The target is Cas2 from Bacillales, a CRISPR-associated endoribonuclease.

Target sequence: MRLIVMFDLPVQSSADQRNYRKFKKFLHINGYSMVQYSIYSKIVMNHSALQFQKKKLQVNLPTKGHITSLLVTEKQFANMEQHNRPVRQEEQIDTVERTIEL

The binder is an antibody Fv, starting from: VH: QVQLVQSGAEVKKPGASVKVSCKGSGYNFSRYVIHWVRQAPGQRLEWIGEILPFFNIAKYNQKFKGRVTLTVDISASTAYMELSSLRSEDTAVYYCARSKSIAFYALGIWGQGTLVTVSS VL: DVVMTQSPLSLPVTPGEPASISCRSSQSLLRSSGYSYLNWYLQKPGQSPQLLIYGASDRASGVPDRFSGSGSGTDFTLKISRVEAEDVGVYYCMQAAHSPYTFGQGTKVEIK

Folding the sequences together gives this model.
Amino acid sequence: MRLIVMFDLPVQSSADQRNYRKFKKFLHINGYSMVQYSIYSKIVMNHSALQFQKKKLQVNLPTKGHITSLLVTEKQFANMEQHNRPVRQEEQIDTVERTIEL
Amino acid sequence: QVQLVQSGAEVKKPGASVKVSCKGSGYNFSRYVIHWVRQAPGQRLEWIGEILPFFNIAKYNQKFKGRVTLTVDISASTAYMELSSLRSEDTAVYYCARSKSIAFYALGIWGQGTLVTVSS
Amino acid sequence: DVVMTQSPLSLPVTPGEPASISCRSSQSLLRSSGYSYLNWYLQKPGQSPQLLIYGASDRASGVPDRFSGSGSGTDFTLKISRVEAEDVGVYYCMQAAHSPYTFGQGTKVEIK
């Protein structure tokens, strides 16, 4: 099973950009991989691991913006890769990441 | 301009099925959730379900308990709602609507509606 | 399911006067982010619904500033500072915090 995290976060102010970078770092550290711009996935092995990851996500939510999670099967995830285009440069280009990168 | 254009009105008998189409244009179809909402005569709006085209995954209002199927054809930029085992109380206008973003479920763009009439 | 209750259900108004519509939910629509998942729609006669307000207070693109939303948690209000003839129709609140998403009964606004 995979836990999908999708988000729409503000990036206008310096504080917004820092929060965006923090949330992406949180996802990376917790084993999420980018599927596409603002879409991340993590393999979860069982229901207990899922509940733990959901609680950890809730504790680490940014104060602004929208974040949604979705549980999918490996078959559903594999079908997504067959039907969707490869991530385009525009879709993968994260101006917040390039602007914020040290 | 962003548009959702739905298929035409349908007249069905009880027990039949109906499939309503919703074609999106003017935007990247796979990046936005498509919701389906109906309105029976004189009644409030009722949420049927949603489909996320990027993952081809649907979520349903339990009230419809396996009678509704949501699908997409990304290459045609079209979403479909199929409702089976039709009853007279399924007579309604059926709307598709697009979310404002992949993570935010405000229904910003609506189709024109499709009247489905179920009568014996 | 979350029950959404609107008041009044019928609201005759004189053009140029203010109008106010109340919406109450049976459960809190507030998420841990502090955001209330409450939207307002207008369905004009013979038309599809259109989004007016999202997140309790944010105006959708192209919506005049005479429309404003307020409230948090369970109690929400839509205000029209000066009603115009084009504002007639049925106003719906919708919660998007809890599946299934649910709508209020509607408030029919008519010109007197």
């Amino acid at each position: 099973m995979r836990l999908i995290v999708m988000f729409d976060l503000p990036v206008q102010s310096s504080a917004d950009q820092r929060n965006y970078r923090k949330f992406k770092k949180f996802l990376h550290i917790n084993g999420y991989s980018m599927v596409q711009y603002s879409i991340y996935s993590k393999i979860v092995m069982n229901h207990s691991a899922l509940q733990f990851q959901k609680k950890k996500l809730q504790v680490n939510l940014p104060t602004k913006g929208h974040i949604t999670s979705l549980l999918v099967t490996e078959k559903q995830f594999a079908n997504m890769e067959q039907h969707n285009r490869p991530v385009r440069q525009e879709e993968q280009i994260d101006t917040v990441e390039r602007t914020i990168e040290l | 301009q962003v548009q959702l254009v739905q298929s035409g009105a349908e007249v069905k008998k009880p027990g039949a099925s109906v499939k309503v189409s919703c074609k999106g244009s003017g935007y990247n179809f796979s990046r936005y959730v498509i919701h389906w909402v109906r309105q029976a005569p004189g009644q409030r709006l009722e949420w049927i379900g949603e489909i996320l085209p990027f993952f081809n995954i649907a979520k349903y209002n339990q009230k419809f308990k396996g009678r509704v199927t949501l699908t997409v054809d990304i290459s045609a930029s079209t979403a479909y709602m199929e409702l089976s085992s039709l009853r007279s109380e399924d007579t309604a206008v059926y709307y598709c609507a697009r979310s404002k973003s992949i993570a935010f479920y405000a229904l910003g763009i609506w189709g024109q509606g499709t009247l489905v009439t179920v009568s014996s | 399911d979350v029950v959404m209750t609107q008041s009044p259900l019928s609201l005759p108004v004189t053009p140029g006067e203010p109008a106010s519509i109340s919406c109450r939910s049976s459960q809190s629509l507030l998420r841990s982010s502090g955001y209330s998942y409450l939207n307002w729609y207008l369905q004009k006669p013979g038309q599809s619904p259109q989004l007016l307000i999202y997140g309790a207070s944010d105006r959708a693109s192209g919506v005049p500033d005479r429309f404003s939303g307020s409230g948090s948690g369970t109690d929400f209000t839509l205000k029209i500072s000066r009603v115009e003839a084009e504002d007639v129709g049925v106003y719906y609140c919708m919660q998007a915090a809890h599946s299934p998403y649910t709508f209020g009964q509607g408030t029919k606004v008519e010109i007197k």

The site centres on β-strands that present a hydrophobic patch, including Ile4, Met6 and Ile39, with Met80 on an adjoining helix and polar Asp8, Gln36 and His66 alongside. Target residues carry no prefix, while H: and L: mark the binder's heavy and light chains, each numbered sequentially. At the start, CDR-H2 covers much of the patch, H:Arg31 hydrogen-bonds to Gln36, CDR-H3 reaches Asp8 and His66, and CDR-L1 also meets His66. All structures and binding outcomes here are computed predictions, with nothing measured at the bench.

## Design 1: H:F104P/H:G108D

Both substitutions fall in CDR-H3, where H:Phe104 rests against His66 and H:Gly108 makes no consistent target contact. With the pair introduced, the predicted verdict is severely impaired binding. The variant cannot be placed reliably. Proline removes an aromatic ring and restricts the backbone, while aspartate adds charge where there was no side chain, so either could distort the loop.

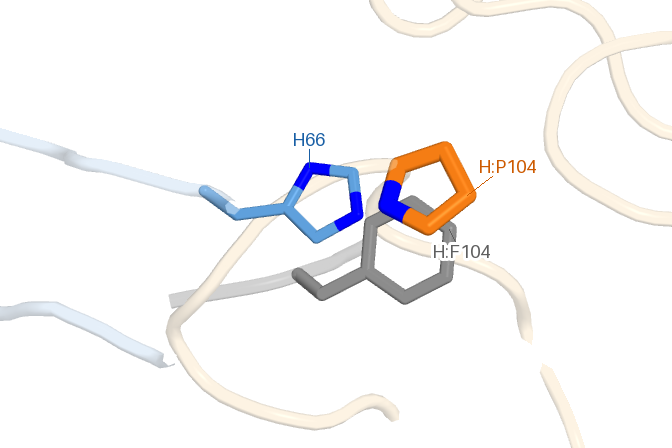
H:F104P overlaid on the earlier pose near His66, with the old side chain gray, the new one orange and target residues blue. These views use one predicted model apiece and draw its polar contacts as dashes; the text counts only contacts that most of the models share.

## Design 2: H:I57Y

In CDR-H2, H:Ile57 touches Val72 and Gln76. Modelled with the target, the tyrosine variant appears to bind more strongly, and it becomes the running best. The pose shifts, with the ring against Leu70, Ile93, Glu97 and Arg98 and a hydrogen bond to the Arg98 backbone. Next door, H:Asn56 gains a backbone-to-backbone bond with Ile93. Tyrosine probably suits this spot because it offers both a broad packing surface and a hydroxyl that reaches the target loop's main chain.

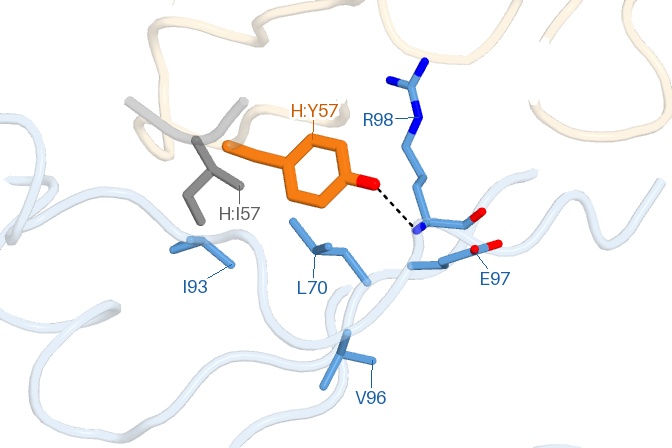
H:I57Y in the new pose, among Leu70, Ile93, Val96, Glu97 and Arg98.

## Design 3: H:R31G/L:Y35V

H:Arg31 in CDR-H1 hydrogen-bonds to Gln36 and the Tyr37 backbone, and L:Tyr35 in CDR-L1 leans on His66. This binder is predicted to bind far more weakly than the running best. No dependable pose emerges. Shortening both side chains probably removes two separate supports, though their shares cannot be told apart.

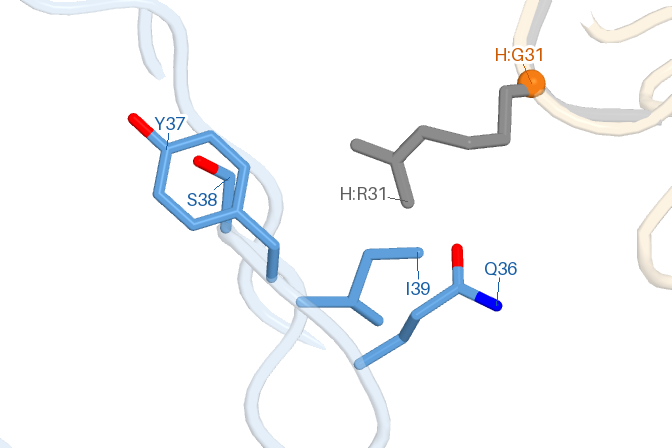
H:R31G overlaid on the earlier pose beside Gln36, Tyr37, Ser38 and Ile39.

## Design 4: H:I102Y/L:Y35H

H:Ile102 in CDR-H3 sits on Met6 and Ile39, its backbone bonded to Arg98, while L:Tyr35 contacts His66. Against the running best, the variant's computed binding is judged much worse. Its placement is uncertain. Tyrosine may be too bulky for the isoleucine's niche, but the smaller, more polar light-chain ring could also contribute.

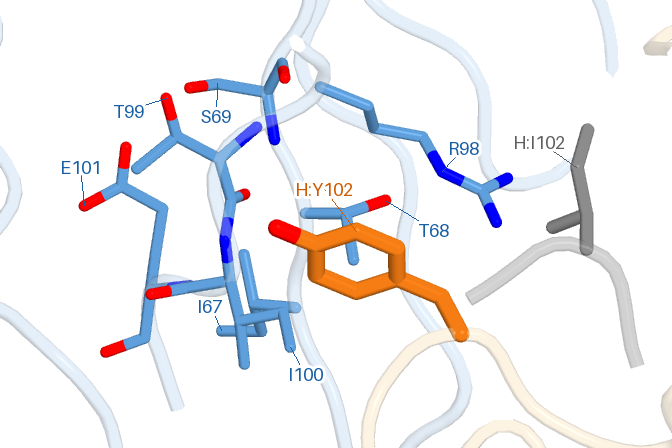
H:I102Y overlaid on the earlier pose, with target residues Ile67 to Ser69 and Arg98 to Glu101.

## Design 5: H:F55L/H:A58V

Within CDR-H2, H:Phe55 spans Ile4, Met6, Ile39, Leu70 and Met80, and H:Ala58 touches Gln92 and pairs with the Ile93 backbone. The result is expected to be a looser binder than the running best. Valine preserves the alanine's contacts, but leucine reaches only Ile4 and Met80. Although H:Ala103 gains contacts, the hydrogen bonds from H:Arg31 to Gln36 and H:Tyr57 to Arg98 disappear. Poorer coverage of the hydrophobic patch is a plausible cause, though neither substitution is tested alone.

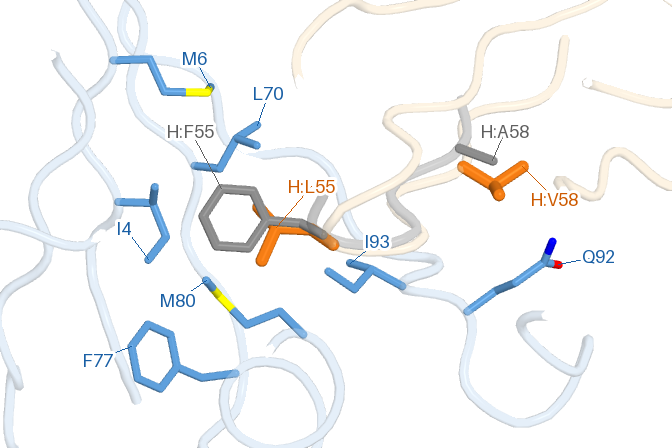
H:F55L/H:A58V with Ile4, Met6, Leu70, Phe77, Met80, Gln92 and Ile93.

## Design 6: H:N56G

H:Asn56 lies against Val87 and Gln92 and hydrogen-bonds to the backbones of Glu91 and Ile93. For glycine here, the predicted call is far worse. There is no trustworthy structure to inspect, but this particular pose may depend on asparagine holding CDR-H2 in register with the target's main chain.

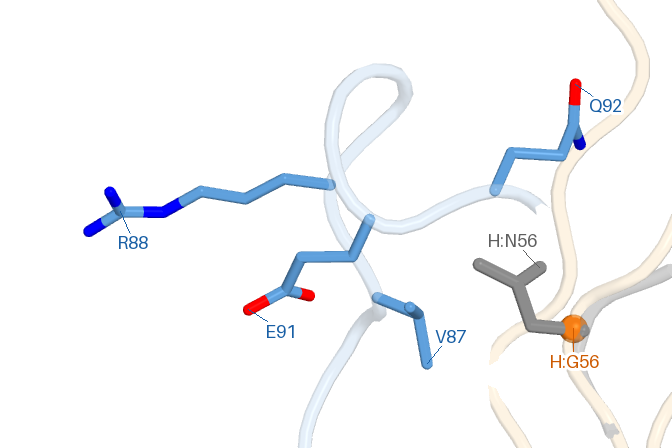
H:N56G overlaid on the earlier pose near Val87, Arg88, Glu91 and Gln92.

## Design 7: H:L52W/L:Y37L

H:Leu52 in CDR-H2 touches Met6, while L:Tyr37 in CDR-L1 now contacts Ile100 and bonds to the Leu102 backbone. If both are replaced, the forecast is impaired binding. Tryptophan keeps Met6 and adds Leu70, but the light-chain leucine finds no lasting partner. H:Phe55 also loses Ile39, and H:Asn56 loses Gln92 and Ile93. The large indole may displace its neighbours, and the shorter leucine may release the target's C-terminus.

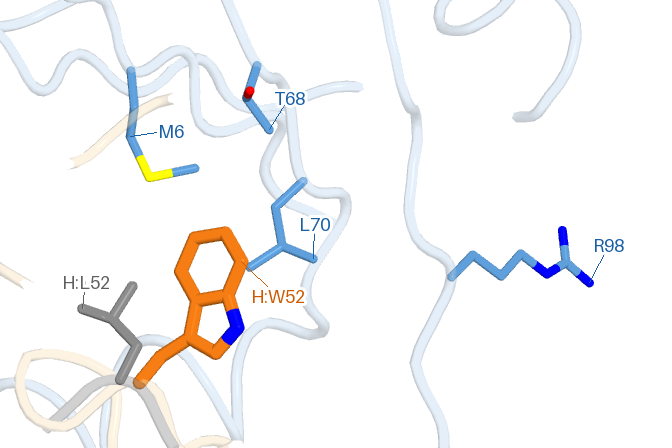
H:L52W beside Met6, Thr68, Leu70 and Arg98.

## Design 8: H:N56G/H:S101I

H:Asn56 holds the target loop around Gln92, and H:Ser101 in CDR-H3 hydrogen-bonds to Asp8. In the model, this variant looks a much weaker binder, and it settles into no convincing pose. The glycine alone is already damaging on this background, so we learn little about isoleucine, although it cannot replace serine's bond to a carboxylate.

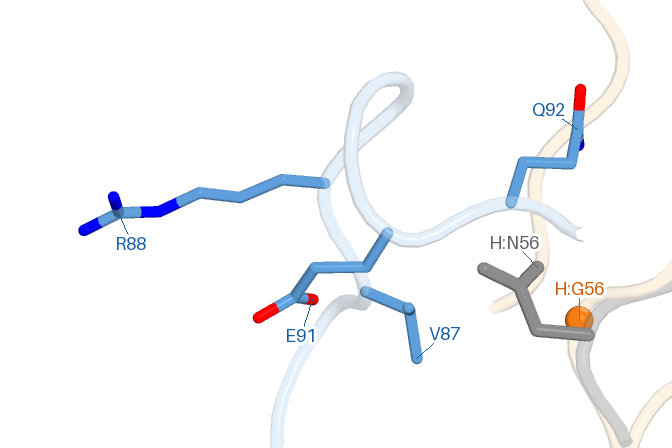
The H:N56G substitution of this pair, overlaid on the earlier pose with Val87, Arg88, Glu91 and Gln92.

## Design 9: H:V33F/H:F54L

H:Val33 in CDR-H1 only grazes Arg98. H:Phe54 in CDR-H2 contacts Val35, Gln36, Ile39 and Met80, with its backbone bonded to His83. This binder is predicted to bind far more strongly than the running best, and both substitutions are carried forward with H:I57Y.

H:Phe33 now lies against Arg98, while H:Leu54 retains Gln36 and Met80. The pose shifts, bringing H:Phe55 onto Val72 and H:Ala103 onto Ile67, and CDR-H2 gives up its backbone pairing with Ile93. An aromatic face is a good partner for arginine, and the smaller leucine may let the loop reseat, but the credit belongs to the pair.

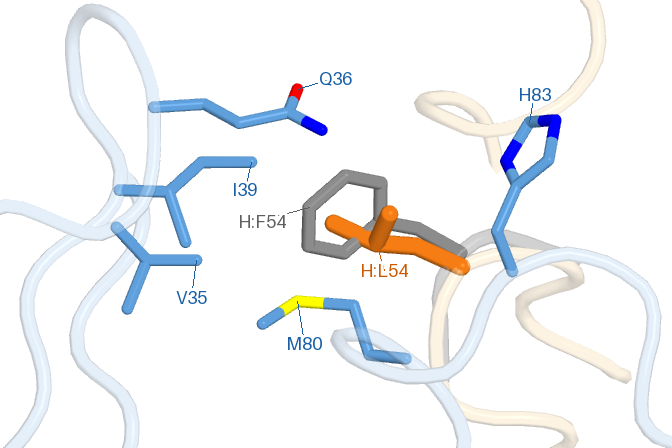
H:F54L with Val35, Gln36, Ile39, Met80 and His83.

## Design 10: L:Y37P

In the current pose, L:Tyr37 rests on Ile100 and Leu102. The proline variant's computed binding is judged about equivalent, so tyrosine stays. Proline keeps the Ile100 contact, and new hydrogen bonds link L:Ser33 to the Glu101 backbone and the H:Phe104 backbone to Arg98. These may offset the loss of the aromatic ring.

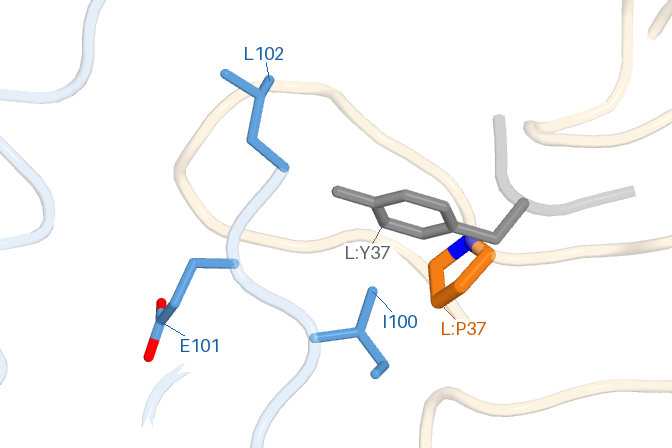
L:Y37P beside Ile100, Glu101 and Leu102.

## Design 11: H:N56G

H:Asn56 now touches Val87 and Gln92, hydrogen-bonding to the latter. With glycine in its place, the binder is expected to be about as tight as the running best, which is retained. Glycine merely brushes Gln76 and Val87, while H:Tyr57 picks up Glu97. The contrast with design 6 suggests that asparagine matters much less once the pose stops relying on the Ile93 backbone pairing.

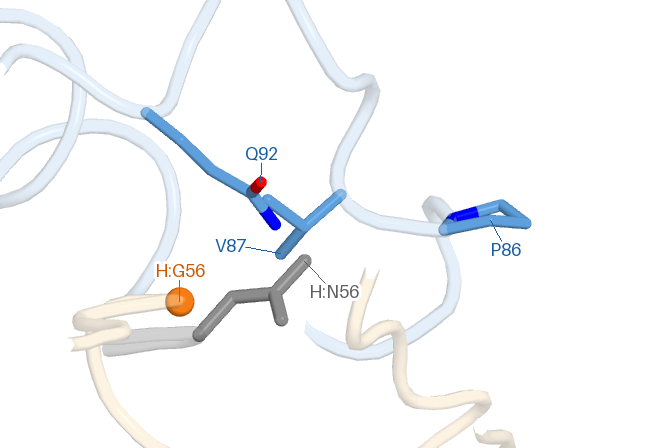
H:N56G near Pro86, Val87 and Gln92.

## Design 12: H:R31S/H:Y57D

H:Arg31 bonds to Gln36 and the Tyr37 backbone. H:Tyr57 contacts Leu70, Thr95 and Arg98 and bonds to the Arg98 backbone. The predicted call is far worse, with no reliable docking geometry. Serine probably lacks arginine's reach, and aspartate would put a charge beside hydrophobic Leu70. Either could account for the loss.

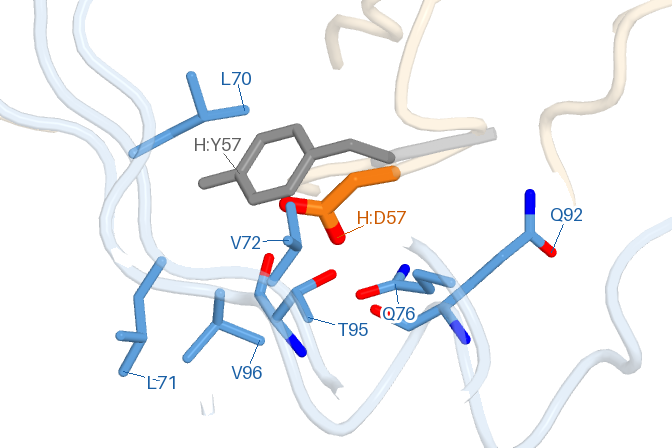
H:Y57D overlaid on the earlier pose, near Leu70, Val72, Gln76, Thr95 and Val96.

## Design 13: H:N56G/H:F104H

H:Asn56 contacts Val87 and Gln92, and H:Phe104 sits against His66. Modelled in the complex, the variant appears to be a stronger binder, and it becomes the running best. Glycine bonds to Gln92 through its backbone, histidine both packs against and hydrogen-bonds to His66, and H:Lys59 gains Glu97. Because glycine alone makes little difference in design 11, histidine is the likely source of the gain, adding a polar bond while keeping a flat ring.

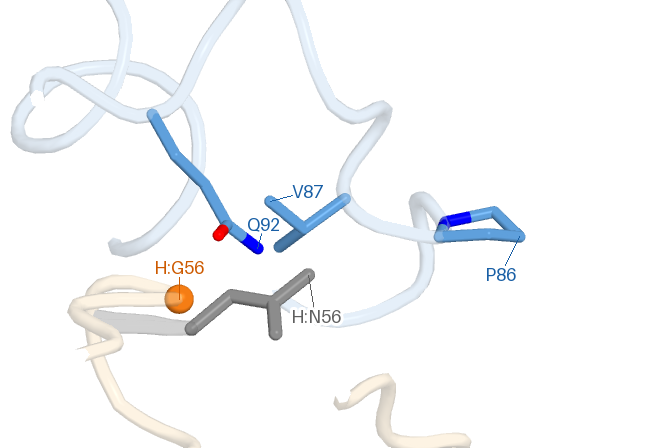
The H:N56G substitution of this pair, with Pro86, Val87 and Gln92.

## Design 14: H:F55I/H:Y57F

H:Phe55 nestles among Ile4, Val72, Phe77 and Met80. H:Tyr57 contacts Leu70, Val72 and Arg98 and bonds to the Val96 and Arg98 backbones. With both substituted, the prediction is a large impairment, and the complex is too uncertain to read. Phenylalanine lacks the bonding hydroxyl, and branched isoleucine may fill the hydrophobic patch poorly, but the two effects are not separated.

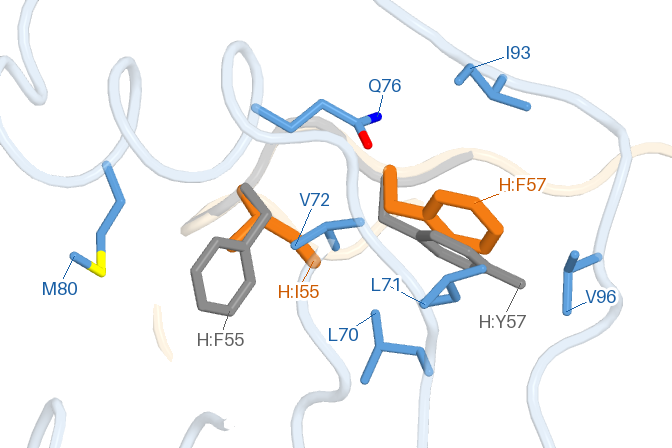
H:F55I/H:Y57F overlaid on the earlier pose, near Leu70, Val72, Met80, Ile93 and Val96.

## Design 15: H:H104L/L:A96Q

H:His104 packs against and bonds to His66, while L:Ala96 in CDR-L3 just reaches Ile100. This binder is predicted to bind more weakly than the running best. Leucine still touches His66 but cannot bond to it, and glutamine finds no stable contact. The pose shifts, and Arg98 loses its packing with H:Phe33, its salt bridge with H:Glu50 and its backbone bond from H:Tyr57. These losses probably outweigh new packing elsewhere, whichever substitution drives them.

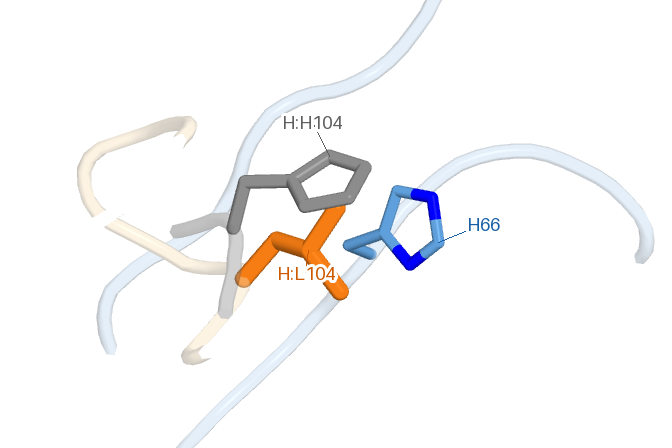
H:H104L beside His66.

## Design 16: L:Y54T/L:S99K

The framework residue L:Tyr54 skims His66, and L:Ser99 in CDR-L3 rests against Glu97. Compared with the running best, computed binding is judged worse. Neither new side chain holds a target contact, even though lysine might seem a natural partner for Glu97. The pose moves and the same Arg98 interactions are lost as in design 15, which may explain the decline. The contacts do not reveal why it moves.

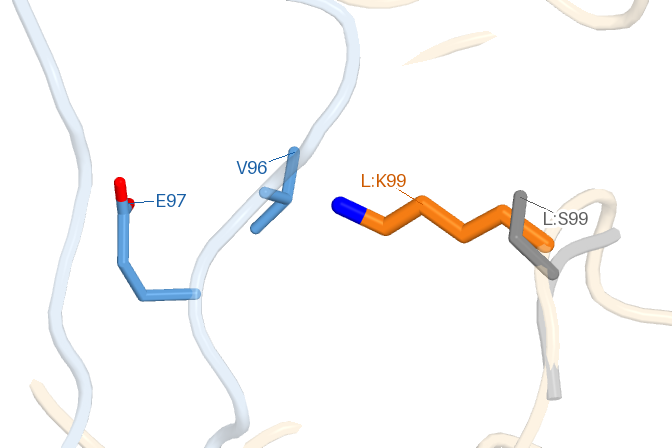
L:S99K near Val96 and Glu97.

## What the target wants

The best design overall is design 13, carrying H:V33F/H:F54L/H:N56G/H:I57Y/H:F104H. It has a confidently modelled interface and is predicted to bind far better than the start.

Final sequence: VH: QVQLVQSGAEVKKPGASVKVSCKGSGYNFSRYFIHWVRQAPGQRLEWIGEILPLFGYAKYNQKFKGRVTLTVDISASTAYMELSSLRSEDTAVYYCARSKSIAHYALGIWGQGTLVTVSS VL: DVVMTQSPLSLPVTPGEPASISCRSSQSLLRSSGYSYLNWYLQKPGQSPQLLIYGASDRASGVPDRFSGSGSGTDFTLKISRVEAEDVGVYYCMQAAHSPYTFGQGTKVEIK

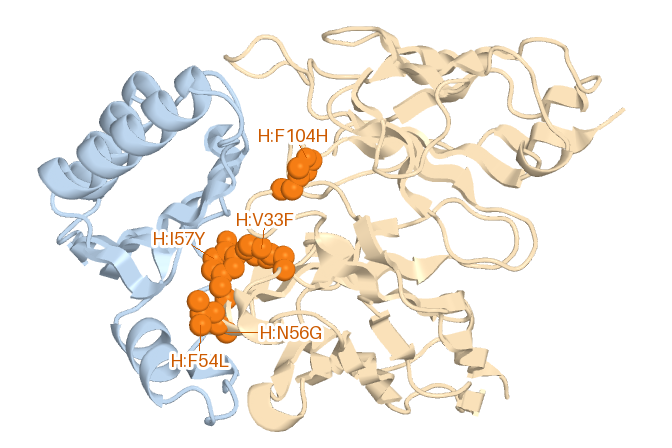
The final complex, with the target pale blue, the binder pale orange and side chains that differ from the start as orange spheres.

The predictions favor an interface carried mainly by the heavy chain. The hydrophobic patch takes a broad aromatic, H:Phe55, supported by H:Leu52 on Met6 and H:Leu54 on Met80. Around Arg98 they favor H:Tyr57, which both packs and bonds to the main chain, together with the ring of H:Phe33 and the charge of H:Glu50. The polar edges suit hydrogen-bonding partners: a long H:Arg31 for Gln36, a small H:Ser101 for Asp8 and a polar ring, H:His104, for His66.

They disfavor trimming H:Arg31 or H:Phe55, removing the ring or hydroxyl of H:Tyr57, enlarging H:Leu52 or H:Ile102, replacing H:His104 with proline or leucine, and lengthening L:Ala96 or L:Ser99. These warnings come from paired substitutions, so each is provisional. L:Tyr37 tolerates proline in the pose tested, whereas glycine at heavy position 56 is tolerated only after CDR-H2 reseats, so a substitution is worth reassessing whenever the pose changes.